The target is a C-type lectin domain-containing protein from Characiphysae, a group of bony fishes, and the sequence shown may be just one domain of it.

Target sequence: MRDQIQTEKEKLQNKLSNIAEEFKNPEWISFRSSLYYMSAEEKDWIQSRDDCRNRGADLVIIKSREEQDFIEMLRRGNRAWIGLSDQTTEGTWKWVDGTALTTDFWWSREPNNFNGNEDCVVTGYNPDDGRPVISILNTWNDDSCVSRSFWICEKNFPF

The binder is a 65-residue miniprotein of two helices joined by a loop.

Starting binder: DFDEAEELFEQLKKMYEDAQDFIIEMIRGIEDPDARYEFYKISNKILKPILSFLVKQLLEILDNQ

Co-folded model of the target and the binder:
């Protein structure tokens, strides 16, 4: 009982200390239980993932409507790589943490797998009328992994 | 005591998440995506110090027990 309470106290103290430390970094934008980084340049999917991992993160994993809404605001209309691909098995989409795709936000009629080499996923919609899109859910498209795009990294916030 | 500190932490977490949700709802009416992003960034700059201060007060309570 007392040892378990002391252990839980130390866990909370560590969480609080990590929160205070993470709030010193202005490049990462917080939302719920995660911190996000939106790139200022474009790279292919592999290079983009490498950049995220060099920052102690990985490409973003989107598992809820609320997270998709936030990502659409963060990307400000730019196409951005997310952490979803079917590079291992064509037609089998997996996140960068190895989990299978469940909730999705594909743009209408996507993925189309046009020629079998569009194995990576961007989130991005550019309205034809030039006005920015404020709230769109279904913006995912498959694209060639060697295409260049902005990217979004995510790392866990220690809540 | 520890139980009260844990409850306060959960309340702080919820308040922070609710504030973020409220801000996102407020900026939905801003059509310019750069302006929306800048508003959210500024809001984060305001919210982070408030949460950081409250977290530090909670740490002091735990350290003194």
């Amino acid at each position: 009982m007392r040892d378990q309470i002391q252990t839980e106290k130390e866990k909370l103290q560590n969480k609080l200390s990590n929160i205070a430390e993470e709030f010193k970094n202005p490049e990462w934008i917080s939302f719920r239980s995660s911190l996000y980084y939106m790139s200022a340049e474009e790279k292919d999917w592999i290079q983009s993932r490498d950049d995220c991992r060099n920052r102690g993160a990985d490409l973003v994993i989107i598992k809820s409507r609320e997270e998709q809404d936030f990502i659409e605001m963060l990307r400000r209309g730019n196409r951005a790589w997310i952490g979803l691909s079917d590079q291992t098995t064509e037609g089998t989409w997996k996140w960068v943490d190895g989990t299978a795709l469940t909730t999705d936000f594909w743009w209408s009629r996507e993925p189309n797998n046009f020629n079998g080499n569009e194995d990576c996923v961007v989130t991005g919609y550019n309205p034809d009328d030039g006005r920015p899109v404020i709230s769109i859910l279904n913006t995912w498209n498959d694209d060639s992994c060697v295409s260049r795009s902005f990217w979004i990294c995510e790392k866990n916030f220690p809540f | 005591d520890f139980d009260e500190a844990e409850e306060l932490f959960e309340q702080l977490k919820k308040m922070y998440e609710d504030a973020q949700d409220f801000i996102i709802e407020m900026i939905r009416g801003i059509e310019d995506p750069d302006a929306r992003y800048e508003f959210y960034k500024i809001s984060n700059k305001i919210l982070k110090p408030i949460l950081s201060f409250l977290v530090k007060q909670l740490l002091e309570i735990l350290d003194n027990q």

The site on the target spans a helix bearing L12, L16, I19 and F23, the nearby terminal residue F159, a strand running from I29 to F31, and another helix bearing D69, F70 and M73. Its many nonpolar side chains are interspersed with charged ones, including K9, R32 and R76. Every structure and effect described here comes from computational prediction, not from measurement.

The first mutant, R36D, replaces an arginine in the binder's second helix that only grazes the target's M73 and S135. Predicted binding falls sharply against the starting design. The mutant cannot be placed on the target with confidence, so there are no new contacts to read. The arginine's charge or its tendency to form a helix may matter more than its light contacts suggest.

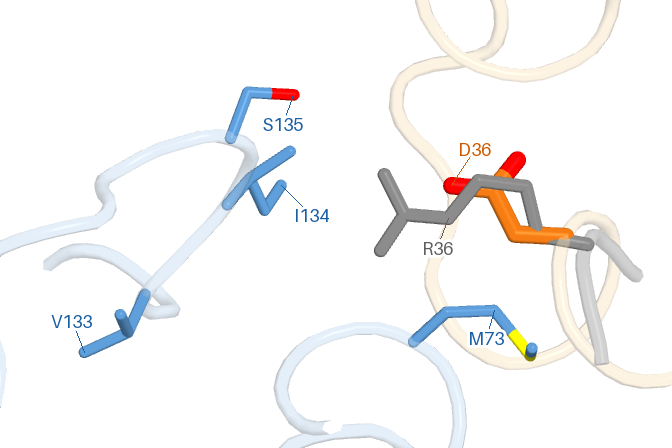
Binder substitution R36D near the target's M73, V133, I134 and S135, with the old side chain gray, the new one orange and target residues blue. These views use one predicted model apiece and draw its polar contacts as dashes; the text goes by what most predictions agree on, which may be fewer bonds.

Y37K changes the neighboring tyrosine, which rests against the target's M73, L74 and R76. With the starting design as the baseline, predicted affinity is about the same. The lysine hydrogen-bonds to the backbone of target L74, and binder D34 gains a salt bridge to target R76. These polar contacts may offset the lost ring packing. The tyrosine stays.

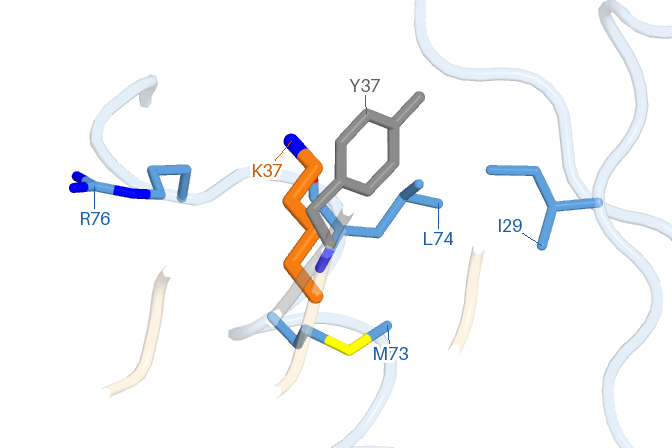
Binder Y37K with the target's I29, M73, L74 and R76.

Near the binder's C-terminus, D63T replaces an aspartate that hydrogen-bonds to target Q13. The substitution leaves modelled binding essentially as it is and is not kept. Threonine only brushes Q13, which suggests that this peripheral bond contributes little.

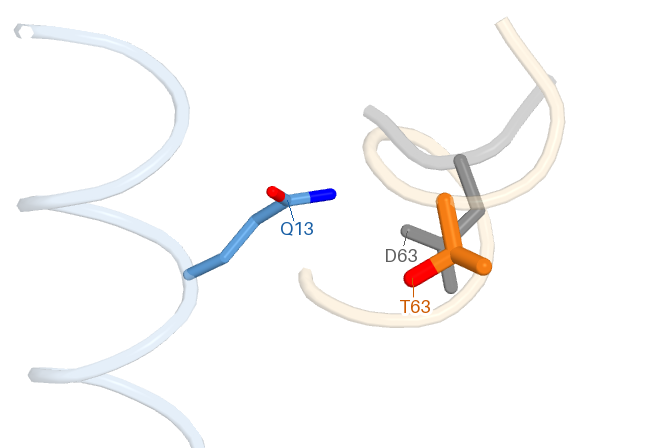
Binder D63T with the target's Q13.

D32N removes a charge from the binder's loop, at a position with no lasting target contact. Predicted binding holds steady. The asparagine also stays clear of the target, and although binder Y37 loses touch with target M73, the cost appears negligible. The aspartate remains.

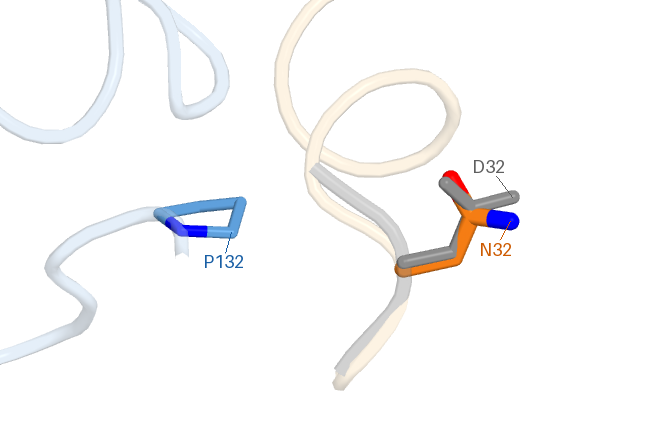
Binder D32N with the target's P132.

I30M alters another loop residue that makes no consistent contact. Once it is in the sequence, expected affinity is little changed. Methionine finds no partner either. Binder N44 and K48 lose hydrogen bonds to the target backbone without an evident penalty, and the substitution is set aside.

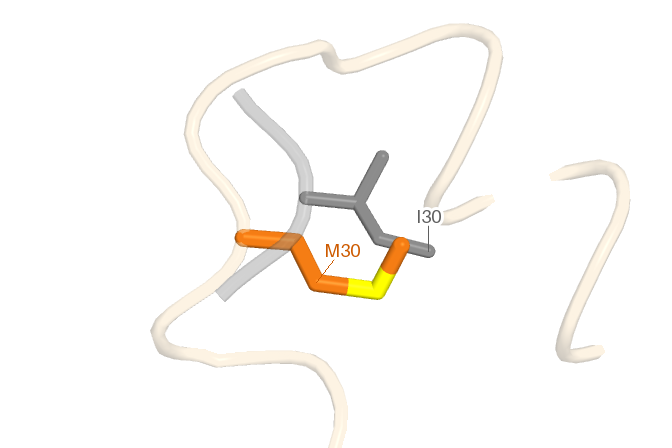
Binder I30M, with no target residue close enough to be drawn.

In the binder's first helix, K13H replaces a lysine lying against target F159. Computed binding is flat relative to the starting design, which is still the best design so far. Histidine meets the same ring, so either side chain seems able to cover it.

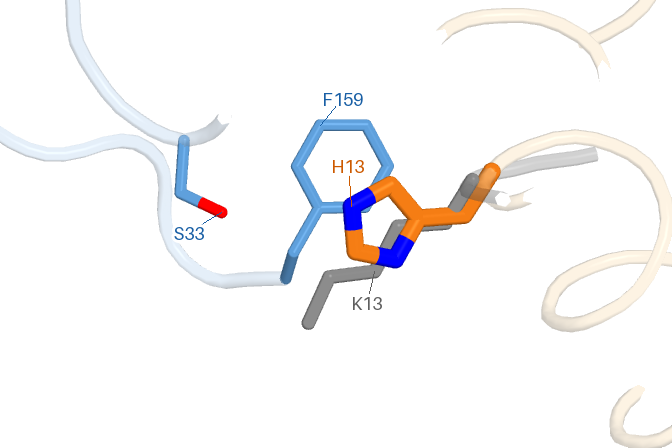
Binder K13H with the target's S33 and F159.

K48E reverses a charge in the second helix, where the lysine lies along target F23 and hydrogen-bonds to the backbone of target W28. The substitution raises predicted affinity, and this mutant becomes the best design so far. Glutamate keeps the F23 contact but not the backbone bond. Farther away, binder D63 gains a salt bridge to target K9, binder L58 and L62 lose contacts, and binder R28 comes close to the like-charged target R65. This mixed picture offers no clear explanation for the gain.

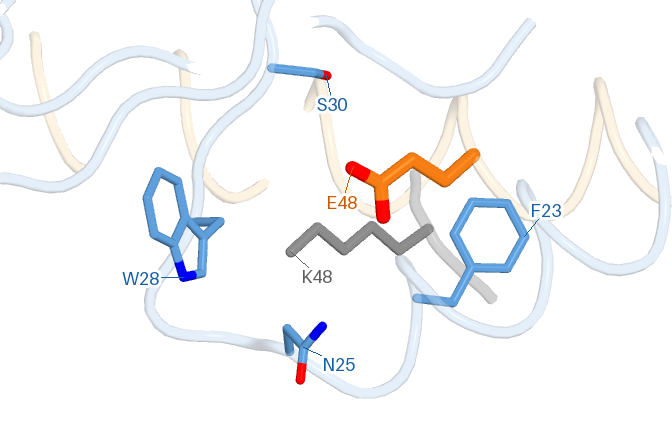
Binder K48E with the target's F23, N25, W28 and S30.

On the K48E background, E31D shortens an acidic loop residue that has no regular partner on the target. It leaves predicted binding about where it was and is not adopted. The aspartate is equally uninvolved, as might be expected for a position away from the interface.

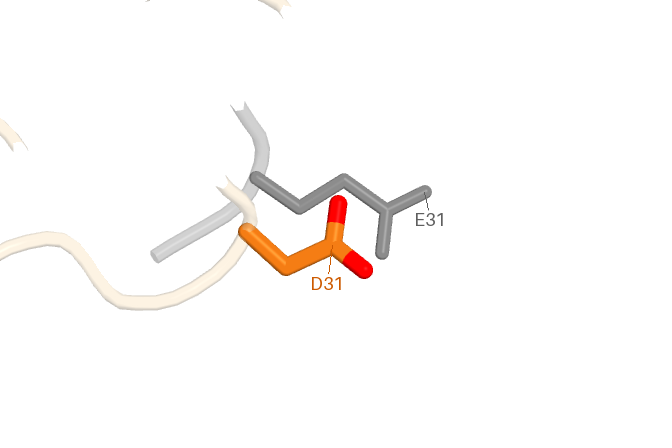
Binder E31D, with no target residue near enough to be shown.

L51F exchanges a second-helix leucine that, in the best design so far, touches target F159. Modelled binding rises, and the substitution is carried forward with K48E. The phenylalanine reaches the target's I19 and F23 as well as F159, while binder I24 gains contact with target D69. The larger, flat side chain probably fills this nonpolar patch more completely and can pair with its aromatic rings.

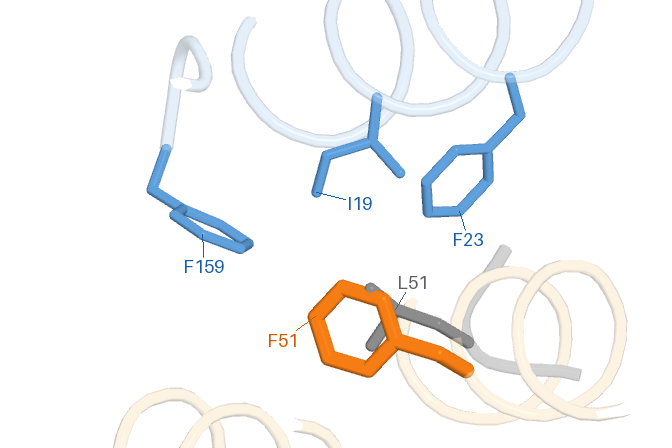
Binder L51F with the target's I19, F23 and F159.

E48Q turns the binder's new glutamate into an amide. In the best design so far, that glutamate lies against target F23 and hydrogen-bonds to target S30. With glutamine in place, predicted affinity is much lower, so E48 is retained. The F23 contact survives, but the bond to S30 does not. Since glutamate outperforms both lysine and the similarly sized glutamine, its negative charge is the likely advantage, perhaps because a carboxylate is a strong hydrogen-bond acceptor.

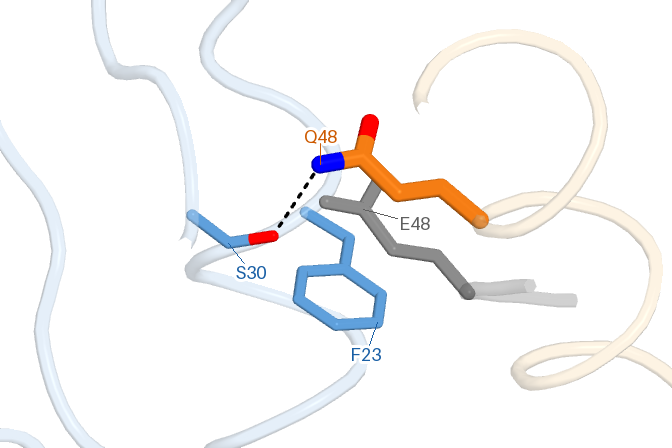
Binder E48Q with the target's F23 and S30.

F9H replaces a first-helix phenylalanine nestled among the target's L12, K15, I19 and F159. Predicted binding goes down relative to the best design so far, and the phenylalanine stays. Histidine keeps only the contact with F159. Its smaller, more polar ring is probably a poor match for this largely hydrocarbon surface.

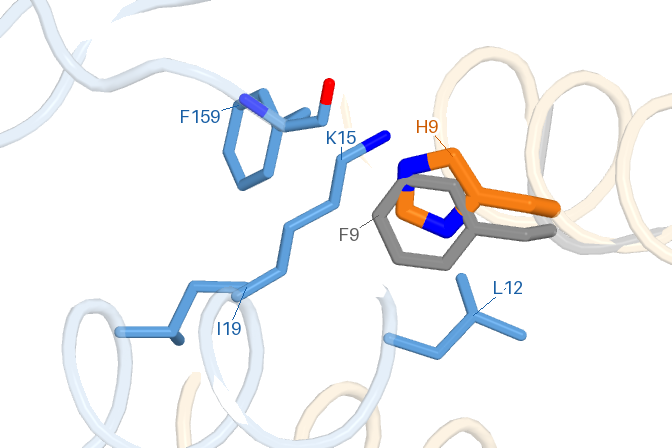
Binder F9H with the target's L12, K15, I19 and F159.

R36E returns to the binder arginine that now skims the target's E72 and M73. The substitution lowers computed affinity and is rejected. Glutamate does settle against M73, while binder I24 loses contact with target D69. Both acids tested at position 36 fare worse than arginine, which suggests that losing positive charge, or placing negative charge near target E72, is unfavorable.

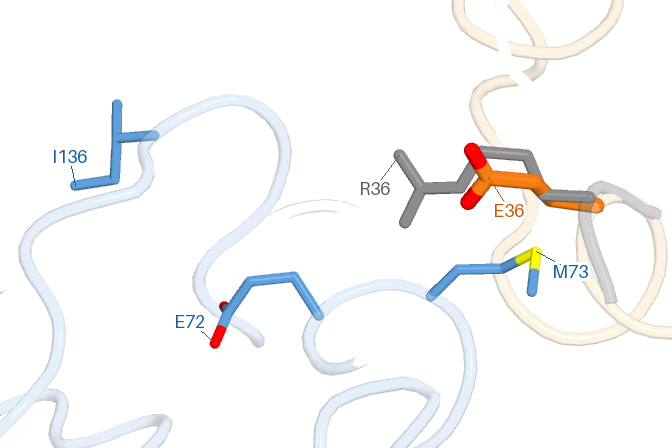
Binder R36E with the target's E72, M73 and I136.

I24M changes a first-helix isoleucine that sits against the target's F31, D69 and F70. It strengthens predicted binding and joins K48E and L51F in the best design so far. Methionine preserves those contacts and extends to target M73. A longer, unbranched, flexible side chain probably follows this mostly nonpolar surface more closely while adding no charge.

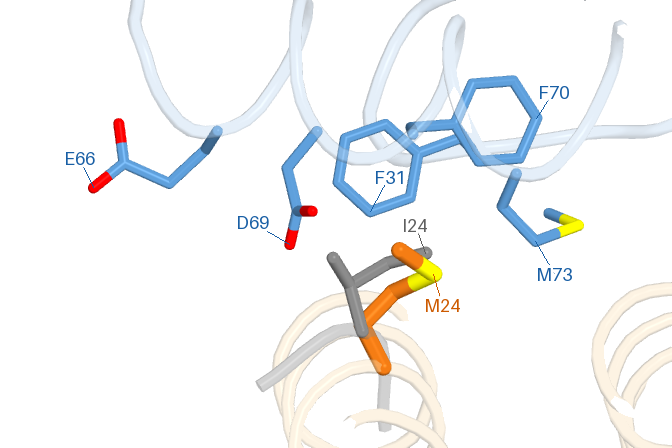
Binder I24M with the target's F31, E66, D69, F70 and M73.

K13H is tested again on this background, where the binder's lysine still leans on target F159. Modelled binding holds roughly steady. Histidine again takes over the contact, consistent with a position that accepts either residue, and the lysine is left in place.

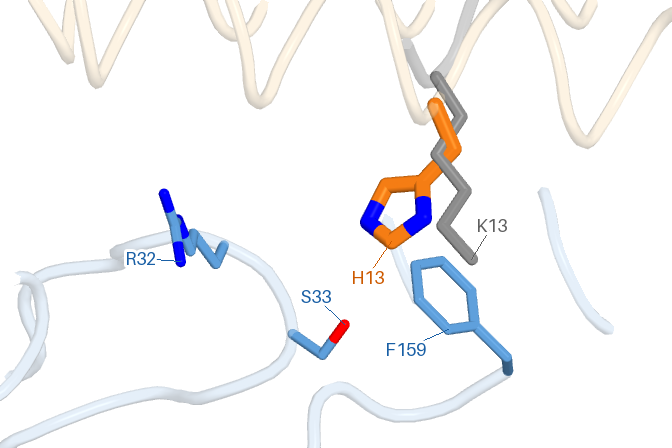
Binder K13H with the target's R32, S33 and F159.

Y16F removes the hydroxyl from a first-helix tyrosine that hydrogen-bonds to target S30 and touches target F159. With this substitution, expected affinity is about unchanged. The phenylalanine gives up both interactions and meets target F23 instead, and binder K41 loses contact with target I29. The hydroxyl appears dispensable when the ring can pack elsewhere, but the change is not kept.

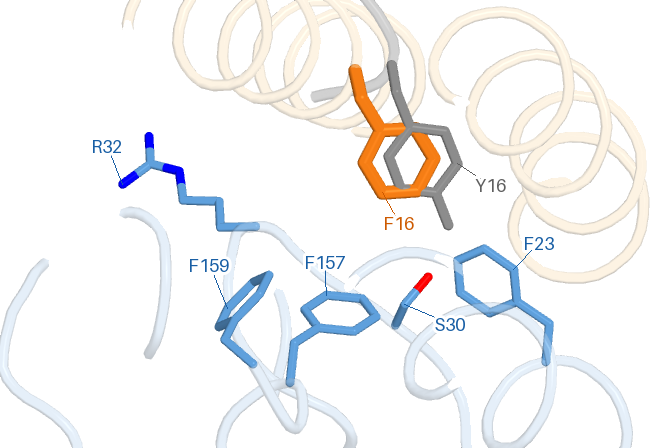
Binder Y16F with the target's F23, S30, R32, F157 and F159.

M24R puts a charge in place of the binder methionine that spans the target's F31, D69, F70 and M73. Predicted binding is far below that of the best design so far, so methionine stays. Arginine still touches F31 and F70 and forms a salt bridge with D69, but it loses M73 and approaches the positively charged target R32. Binder E17 also loses a hydrogen bond to target S33, and binder Q20 parts from F31. Repulsion and the cost of holding a charge against nonpolar rings probably outweigh the new ion pair.

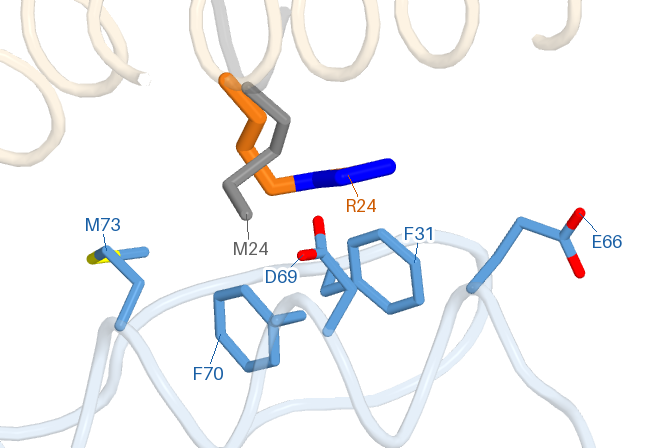
Binder M24R with the target's F31, E66, D69, F70 and M73.

D34E lengthens an acidic residue near the start of the second helix that scarcely reaches target R76. Computed affinity stays near the baseline, and the substitution is not adopted. The glutamate does form a salt bridge with R76, but such a pair at the edge of the site may gain little over contact with water.

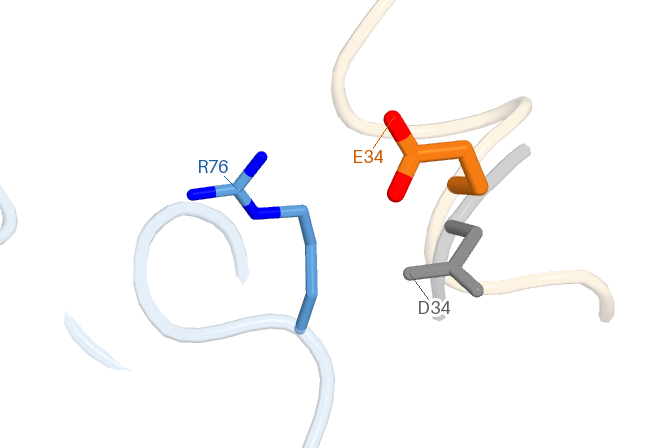
Binder D34E with the target's R76.

The best design overall carries I24M+K48E+L51F. It has a confidently modelled interface and is predicted to bind far better than the starting design.

Final binder: DFDEAEELFEQLKKMYEDAQDFIMEMIRGIEDPDARYEFYKISNKILEPIFSFLVKQLLEILDNQ

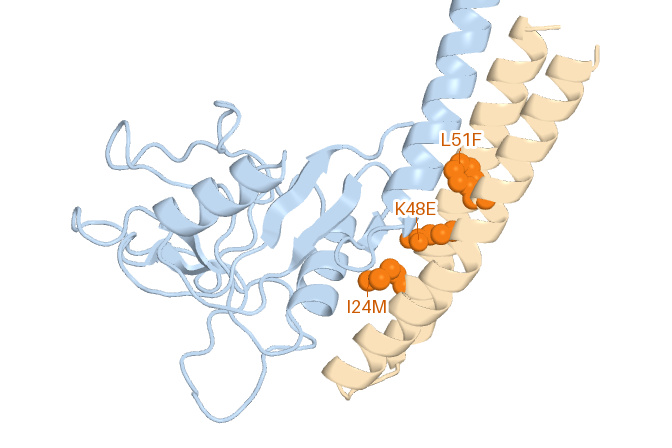
The final complex, with the target pale blue, the binder pale orange and the side chains that differ from the start shown as orange spheres.

For this target, the predictions favor close nonpolar coverage of two patches. Phenylalanines at binder positions 9 and 51 cover the patch formed by the target's L12, I19, F23 and F159, and a flexible, uncharged methionine at position 24 suits the one formed by its F31, F70 and M73. Between them, binder Q20, Y40 and N44 hydrogen-bond to the backbone of the target's strand, although their importance is untested by substitution. Glutamate is preferred at binder position 48, beside the target's F23 and S30, and arginine at position 36.

The predictions argue against histidine at binder position 9, arginine at 24, an acid at 36, and lysine or glutamine at 48. The binder's loop and its positions 13, 16, 34, 37 and 63 tolerate the changes tested without benefiting from them. A new salt bridge is not enough by itself: it brings no predicted gain at the rim, and it accompanies a large predicted loss where the charge intrudes on a nonpolar patch.